# Reading a minibinder interface with Ala-tRNA(Pro) hydrolase

The target, a bacterial Ala-tRNA(Pro) hydrolase: MDKQQVVFDTLKQLNIPYEAVNHPAVYTIDEMDALHLPHGESVVKNLFLRDFKGRRHFLVVLRQDKTADLKALRDKLGCTPLSFASQERLMQYLGLTKGSVTPFGVLNDTGHTVEVVFDSDLEGSACIGVHPNENTATVFLSYDNLVRVITCCGNPVRTVEL

The starting design, a 65-residue minibinder: SMTPEELVLFLQLVKDAAKEAKDGQEYQDMVEQSMEAFGSKFSEEERKMLTKEFLKEYRAKKAAQ

Predicted structure:
Amino acid sequence: MDKQQVVFDTLKQLNIPYEAVNHPAVYTIDEMDALHLPHGESVVKNLFLRDFKGRRHFLVVLRQDKTADLKALRDKLGCTPLSFASQERLMQYLGLTKGSVTPFGVLNDTGHTVEVVFDSDLEGSACIGVHPNENTATVFLSYDNLVRVITCCGNPVRTVEL
Amino acid sequence: SMTPEELVLFLQLVKDAAKEAKDGQEYQDMVEQSMEAFGSKFSEEERKMLTKEFLKEYRAKKAAQ
């Protein structure tokens, strides 16, 4: 199944309104900004992290212009120190490659063990931009509906102040 | 500029990247991710310089193994 098509099929199955824009592959925030997408300011930053032992994995979602305080986040999650997960872990747990990190990766998480963590600044947003599992498109949907997708997949999801 | 606490965290992320990465390209990518997590705390010039120095050290350590 096409990675993007799985996302669109899921959104349609759940009757979730969304907008999607196709574009060239992007790997950095600067490249994304240069596209001048409609609603481009709504595109979020996605960090794929692991705890010190490499047993827990977290997908942290926050505004592009914020710095993630990983020490404070560790304390709020009640876990060991956090580090970035390898590309091997990204593929293993979310079926994603570099540049395509997105909460929609939970559709590929067969164990549903990746814990999704939203920054509370995103709570209630009408418009969040994330990739549909490939970095050649961007999907815009509400915070509430994005949480619905994750919850339907069975992954843990929480919102914390970052 | 970075606080001492932020610098310690950053250096720990770089150390963890060296253990986690399978090769030099992945190590470079993870160092860049670590700097991006601190947003505007690093200038473009600092990012390029630090990435080069970290990658050089990483390769020297791997060559000694």

The site centers on a target strand carrying S83 and F84, which runs through A85 and S86 into a helix bearing Q87, R89 and L90. Nearby, the target presents hydrophobic L70, basic R50 and K98, a loop around T67, and acidic D30. The binder faces this surface mainly with its first two helices.

Every verdict on binding comes from evaluating a predicted interface, so structures and outcomes alike are computed, not measured. Each variant is made from and compared with the current lead, the best design so far.

## 1. G39N

Binder G39 sits in a loop and only grazes target T67. What happens when G39N gives it a polar side chain?

Prediction: The variant ranks lower, and the starting design remains the current lead. No reliable bound arrangement emerges, so contacts cannot explain the result. The loop may need the backbone freedom of glycine.

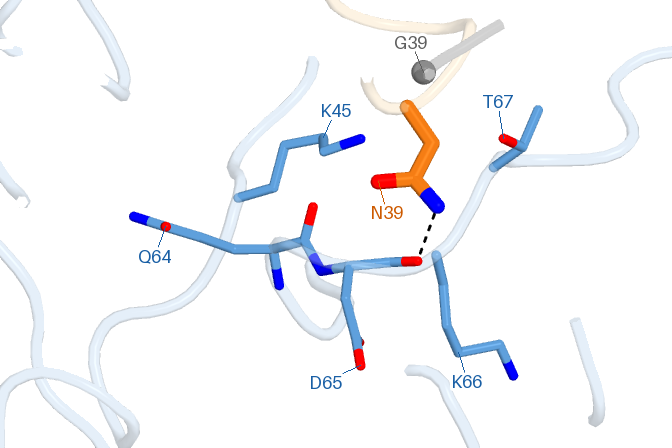
G39N near target D65, K66 and T67, with the old residue in gray, the new side chain in orange and target residues in blue. Only one of the repeated predictions is pictured each time, with dashes for its possible hydrogen bonds; only those that persist from model to model count as bonds in the text.

## 2. E26N

Binder E26, in helix 2, rests against target S86 and Q87 and hydrogen bonds to the Q87 backbone. How does the shorter, neutral amide of E26N compare?

Prediction: It is predicted to bind far more weakly and is dropped. The complex cannot be modelled with confidence. Target Q87 lies at the start of a helix, where exposed backbone NH groups tend to welcome an acid, so losing the charge is a plausible cause.

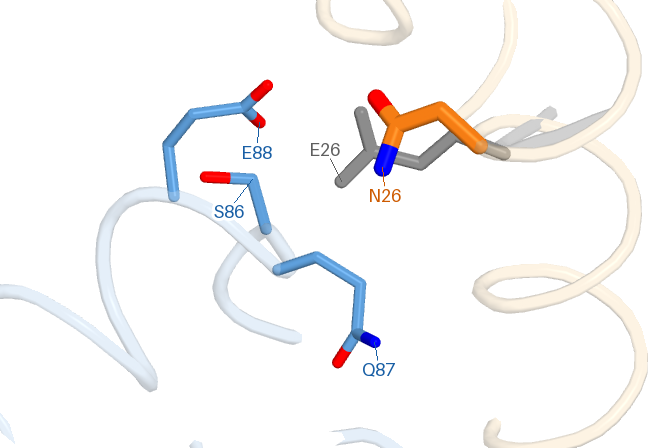
E26N beside target S86, Q87 and E88.

## 3. D29Y

In helix 2, binder D29 hydrogen bonds to target Q87 and lies against target K98, forming a salt bridge. What follows when D29Y trades the acid for an aromatic ring?

Prediction: The variant is predicted to bind better and becomes the current lead. Y29 packs against target Q87 and K98, while binder S34 gains contact with target F84 and binder E44 with target D30. A broad ring covering the carbon stems of glutamine and lysine seems to outweigh the lost polar bonds.

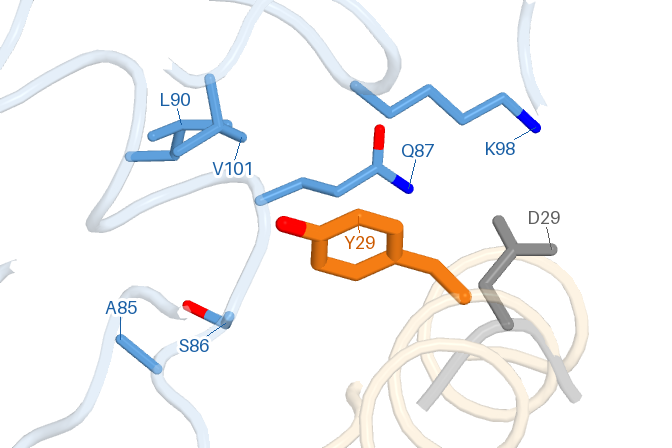
D29Y among target S86, Q87, L90 and K98.

## 4. Q33V and F38S

Also in helix 2, binder Q33 leans on target F84, and binder F38 meets target T67 through packing and a backbone hydrogen bond. How do Q33V and F38S fare together?

Prediction: The pair comes out behind in the prediction and is not kept. V33 still contacts target F84, but S38 hardly reaches target T67, and binder E44 loses its packing against target D30. The loosened T67 contact may be responsible, although the two edits cannot be separated.

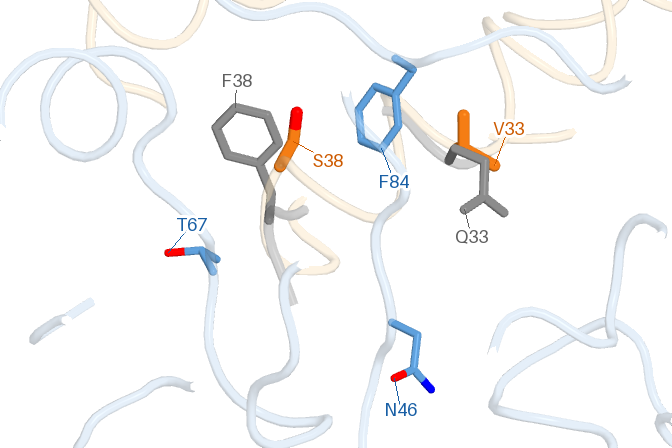
Q33V and F38S with target N46, T67 and F84.

## 5. E26D

In the current lead, binder E26 hydrogen bonds to the backbone of target Q87 and E88. E26D keeps the charge and removes one methylene group. Does that matter?

Prediction: The variant is predicted to bind far more tightly, and E26D joins D29Y in the current lead. D26 nestles against target S86 and Q87, hydrogen bonding to both backbone and side chain of Q87. Binder E20 gains packing and a hydrogen bond with target S86, and binder M30 reaches target A85. The shorter acid probably lets the helices seat more closely. Since similarly sized asparagine ranks far lower, short reach and negative charge appear to work together.

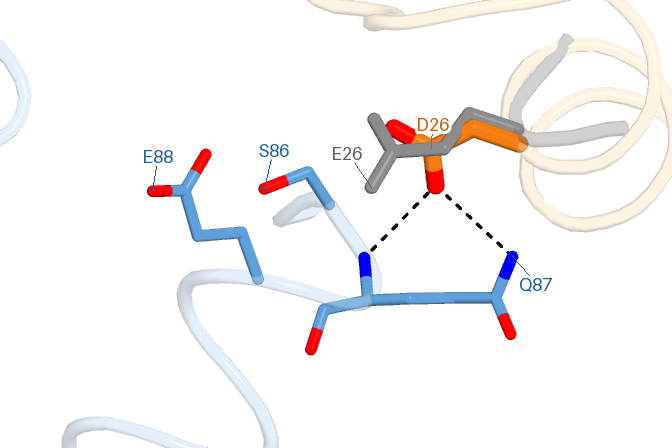
E26D next to target S86, Q87 and E88.

## 6. L13R

From helix 1, binder L13 lies against target L70 and F84. What does the long, charged side chain of L13R do here?

Prediction: The edit is computed to be strongly unfavorable and is discarded. The binder finds no dependable placement, so there are no new contacts to read. A likely reason is the cost of stripping water from a charged group beside hydrophobic side chains.

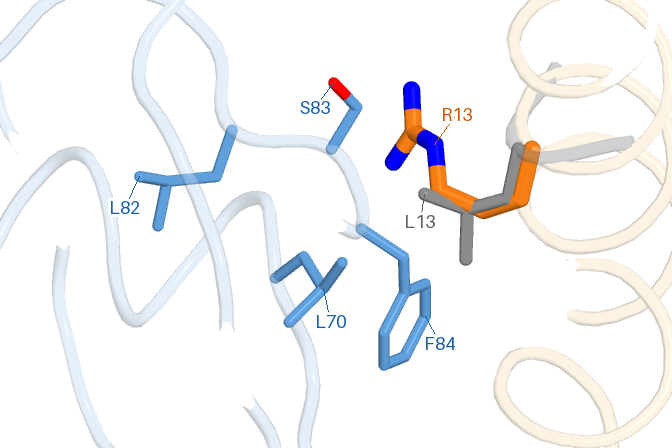
L13R facing target L70, L82, S83 and F84.

## 7. Q25D and Y29W

Binder Q25, in helix 2, only brushes target Q87 and K98, the residues that binder Y29 covers. Where does a variant with Q25D and Y29W rank?

Prediction: It ranks higher, and both edits enter the current lead. D25 hydrogen bonds to target Q87 and forms a salt bridge with target K98. W29 spreads across target S86, Q87, L90 and K98. The target lysine now has both an acid for its charge and a ring for its stem, though either edit could account for the gain.

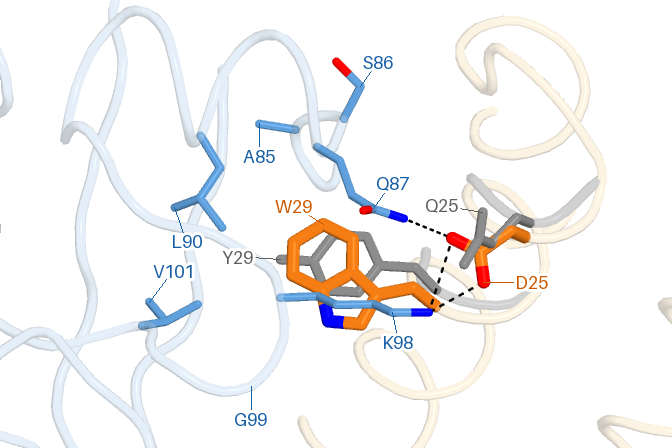
Q25D and Y29W around target S86, Q87, L90 and K98.

## 8. E44V

Binder E44, in helix 3, touches target D30, putting like charges close together. What is the effect of removing the binder's charge with E44V?

Prediction: The variant ranks about the same, so E44 stays. V44 still rests on target D30. The repulsion may cost little, perhaps because water screens it.

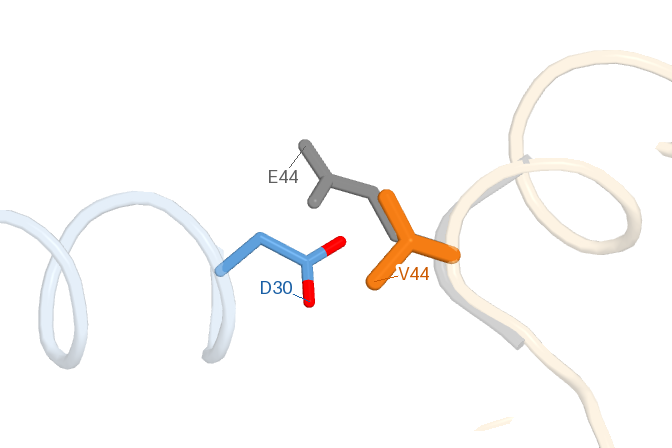
E44V opposite target D30.

## 9. F38Y

Binder F38 packs against target T67 and hydrogen bonds to it through the backbone. Does the hydroxyl added by F38Y make a difference?

Prediction: Predicted binding is essentially unchanged, and F38 is retained. Y38 makes the same contacts, while binder E20 adds a hydrogen bond to the backbone of target S86. The hydroxyl apparently finds no useful partner.

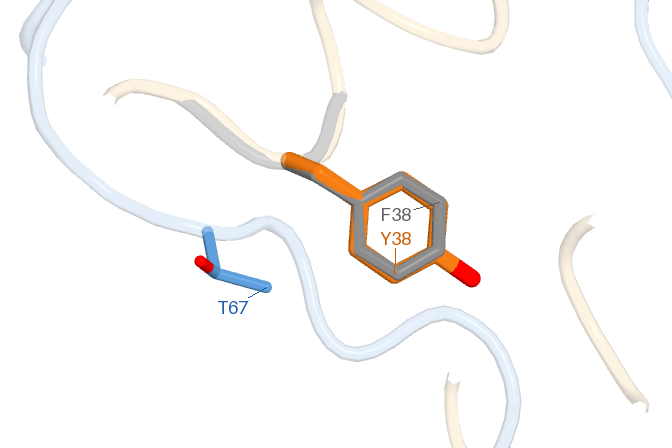
F38Y alongside target T67.

## 10. L13F

Return to binder L13, which sits on target L70 and F84. How does this patch respond to the aromatic ring of L13F?

Prediction: The variant comes out level, leaving the current lead as it is. F13 contacts target L70, S83 and F84, but binder E20 loses its hydrogen bond to target S86 and binder M30 loses contact with target F84. Gains and losses may cancel. Set beside L13R, this suggests that hydrophobic character matters more than exact shape.

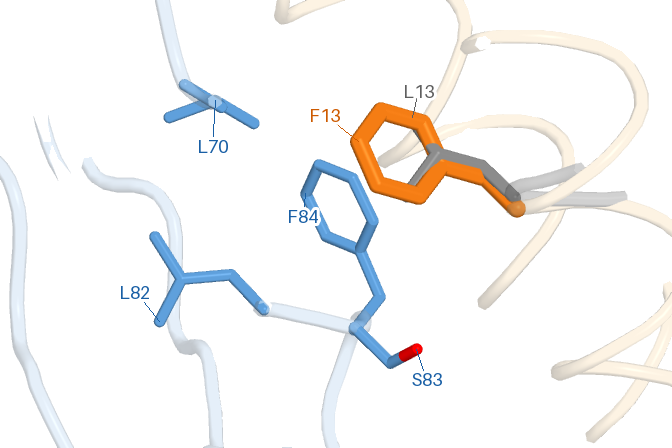
L13F with target L70, L82, S83 and F84.

## 11. E20I and F38Y

Binder E20, in helix 1, forms salt bridges with target R50 and R89, packs against R50 and S86, and hydrogen bonds to S86. Binder F38 lies on target T67. What comes of combining E20I with F38Y?

Prediction: The variant is predicted to bind far worse, and neither edit is kept. I20 touches target R50 and F52 but makes no polar bonds, and binder D16 stops packing against target S83. Y38 preserves the T67 contacts. Because F38Y alone is neutral, the loss points to E20I, most likely through removal of the acid that pairs with the target arginines.

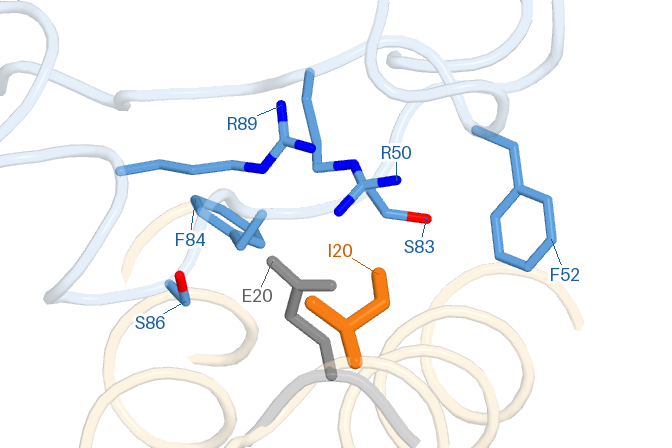
E20I among target R50, F52, S86 and R89.

## 12. M30L

Binder M30, in helix 2, stretches along target F84, A85 and S86. How does the branched side chain of M30L compare?

Prediction: The edit is computed to be roughly neutral and is not adopted. L30 contacts only target F84, and binder E20 gains a hydrogen bond to the backbone of target S86. Covering F84 may be the main job of this position.

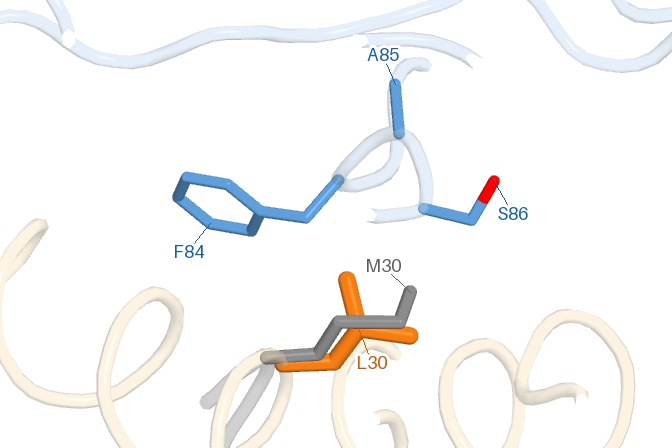
M30L beside target F84, A85 and S86.

## 13. W29Q and Q33K

Binder W29 covers target S86, Q87, L90 and K98, while binder Q33 meets target F84. What happens with W29Q and Q33K?

Prediction: The pair ranks far lower and is set aside, with no trustworthy model of the complex. Glutamine offers much less packing surface than tryptophan, and lysine would bring a charge toward target F84. Either change, or both, could be responsible.

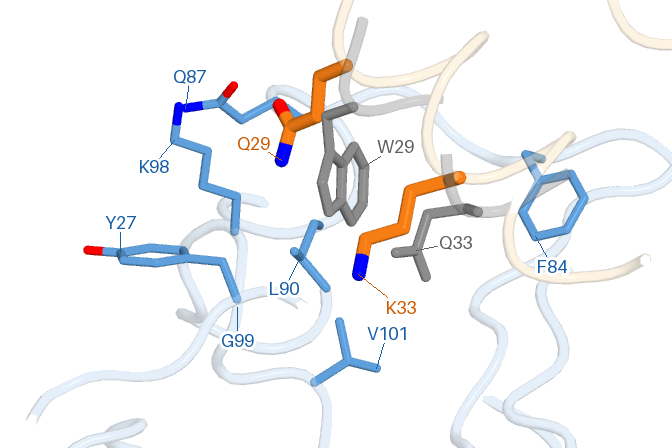
W29Q and Q33K near target F84, Q87, L90 and K98.

## 14. E44S

Binder E44 still presses against the like-charged target D30. What does the small hydroxyl side chain of E44S change?

Prediction: The variant is predicted to bind about as well, and the current lead stands. S44 hydrogen bonds to target D30, but that bond may simply replace one to water. With glutamate, valine and serine ranking alike, this position looks permissive.

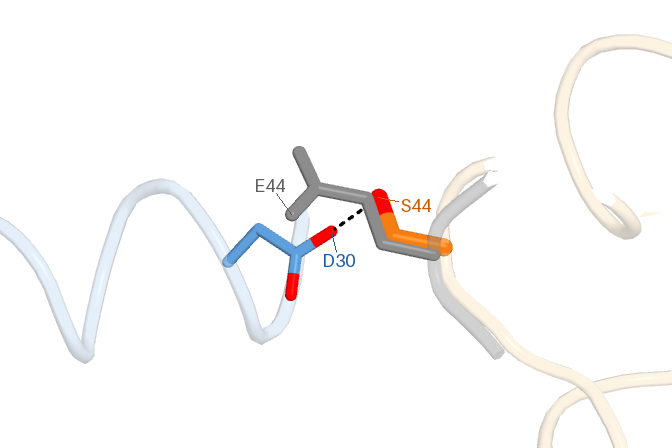
E44S next to target D30.

## 15. S40K

In the loop after helix 2, the backbone of binder S40 hydrogen bonds to the backbone of target D65. How does S40K, a positive charge near that acid, fare?

Prediction: It ranks about level and is not carried forward. K40 lies against target D65 without a salt bridge or the earlier backbone bond. Binder E20 gains contact with target R89 and a hydrogen bond to the target S86 backbone. Merely placing opposite charges near each other seems insufficient.

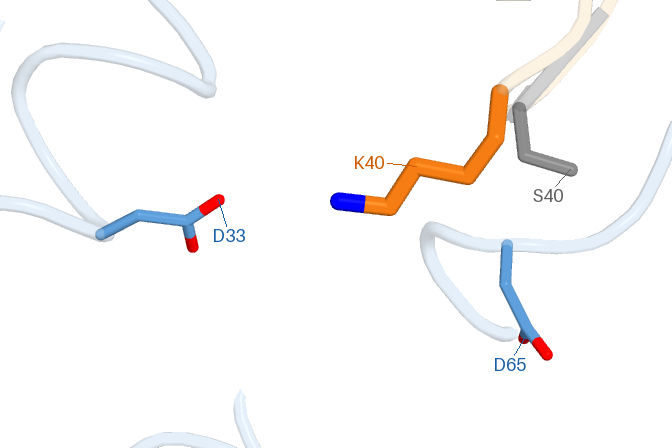
S40K with target D33 and D65.

## 16. A37L

Late in helix 2, binder A37 touches target F84 and shares a backbone hydrogen bond with target A68. What does the extra bulk of A37L do?

Prediction: Computed binding stays about the same, so alanine remains. L37 packs against target A68, L70 and F84, and its backbone now bonds to target K45. Binder L9 reaches target L70 and binder E20 packs against target R89, but binder F38 loses its backbone bond to target T67. The added packing may be offset by disturbed backbone pairing.

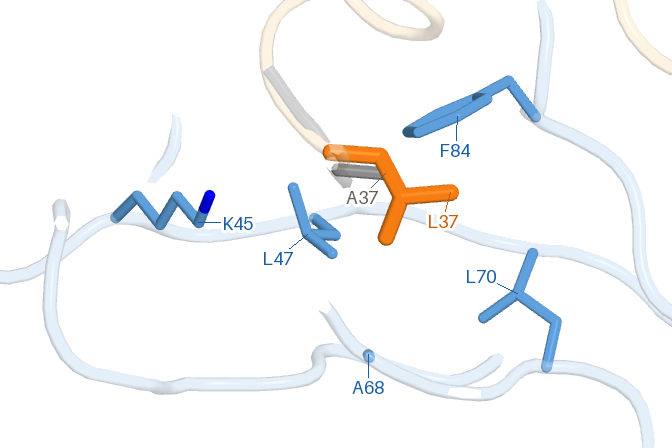
A37L among target K45, A68, L70 and F84.

## 17. W29A and M30E

Binder W29 spans target S86, Q87, L90 and K98, and its neighbor M30 lines target F84 through S86. Where do W29A and M30E leave the design?

Prediction: It comes out far behind in the prediction, and both edits are dropped. No convincing bound position is found. Alanine removes the broad ring, while glutamate would put a charge beside hydrophobic target F84. Both are plausible costs, and their shares are unknown.

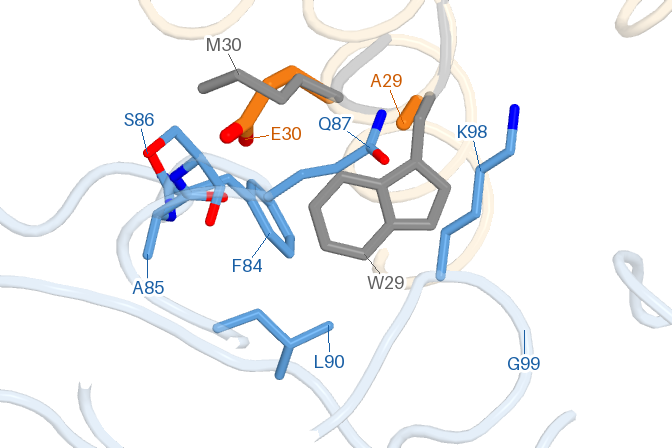
W29A and M30E, laid onto the earlier design's pose, near target F84, S86, Q87, L90 and K98.

## 18. L9H and R47K

Binder L9, in helix 1, skims target L70 and K71, and binder R47, in helix 3, forms a salt bridge with target D30. What is the net effect of L9H and R47K?

Prediction: The variant ranks about the same, and the current lead is unchanged. H9 settles against target L70 and K71, whereas K47 has no lasting target contact. Binder L13 shifts from target F84 to S83, and binder E20 adds contacts with target R89 and the S86 backbone. Binder D16 loses its hydrogen bond to target S83, and binder F38 its packing against target T67. These changes may balance, or each may matter little.

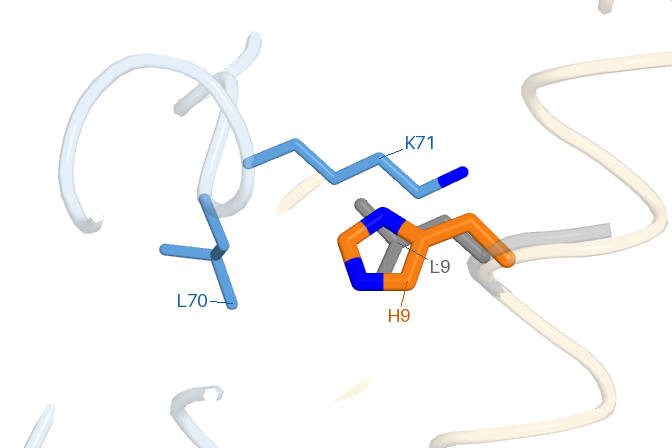
L9H beside target L70 and K71.

## What this target wants from a binder

The best design overall is variant 7: SMTPEELVLFLQLVKDAAKEAKDGDDYQWMVEQSMEAFGSKFSEEERKMLTKEFLKEYRAKKAAQ

It differs from the start by Q25D, E26D and D29W, ranks far higher, and has a confidently predicted interface.

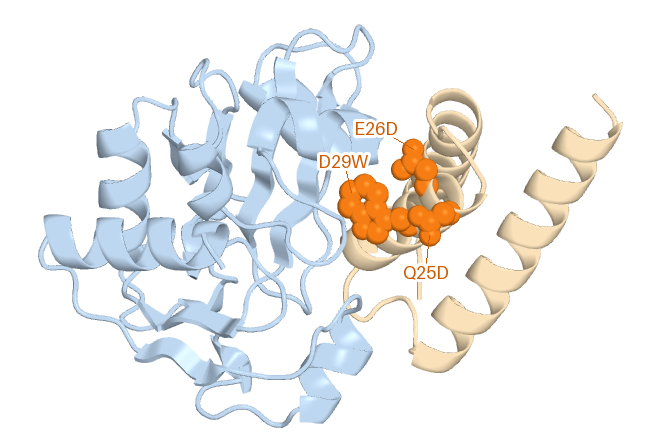
The whole final complex, with the target in pale blue, the binder in pale orange and the side chains of Q25D, E26D and D29W as orange spheres.

The predictions favor a hydrophobic center flanked by well-placed acids. At the center, target L70 and F84 suit leucine or phenylalanine at binder position 13, and F84 suits methionine or leucine at binder position 30. Among the binder's acids, E20 pairs with target R50 and R89, and a short aspartate at 26 meets the start of the target helix at Q87, giving the largest predicted gain. An aromatic ring at binder position 29 covers target Q87 and K98, and the best-ranked combination is tryptophan there with aspartate at 25.

Elsewhere the predictions are more tolerant, accepting alanine or leucine at binder position 37, phenylalanine or tyrosine at 38, serine or lysine at 40, and varied chemistry at 44. Extra contacts at these positions bring no clear computed benefit.

The predictions disfavor arginine at binder position 13, loss of the acid at 20 or 26, and asparagine in place of the loop glycine at 39. They also count against the pairs Q33V with F38S, W29Q with Q33K, and W29A with M30E, although none of those edits is assessed alone.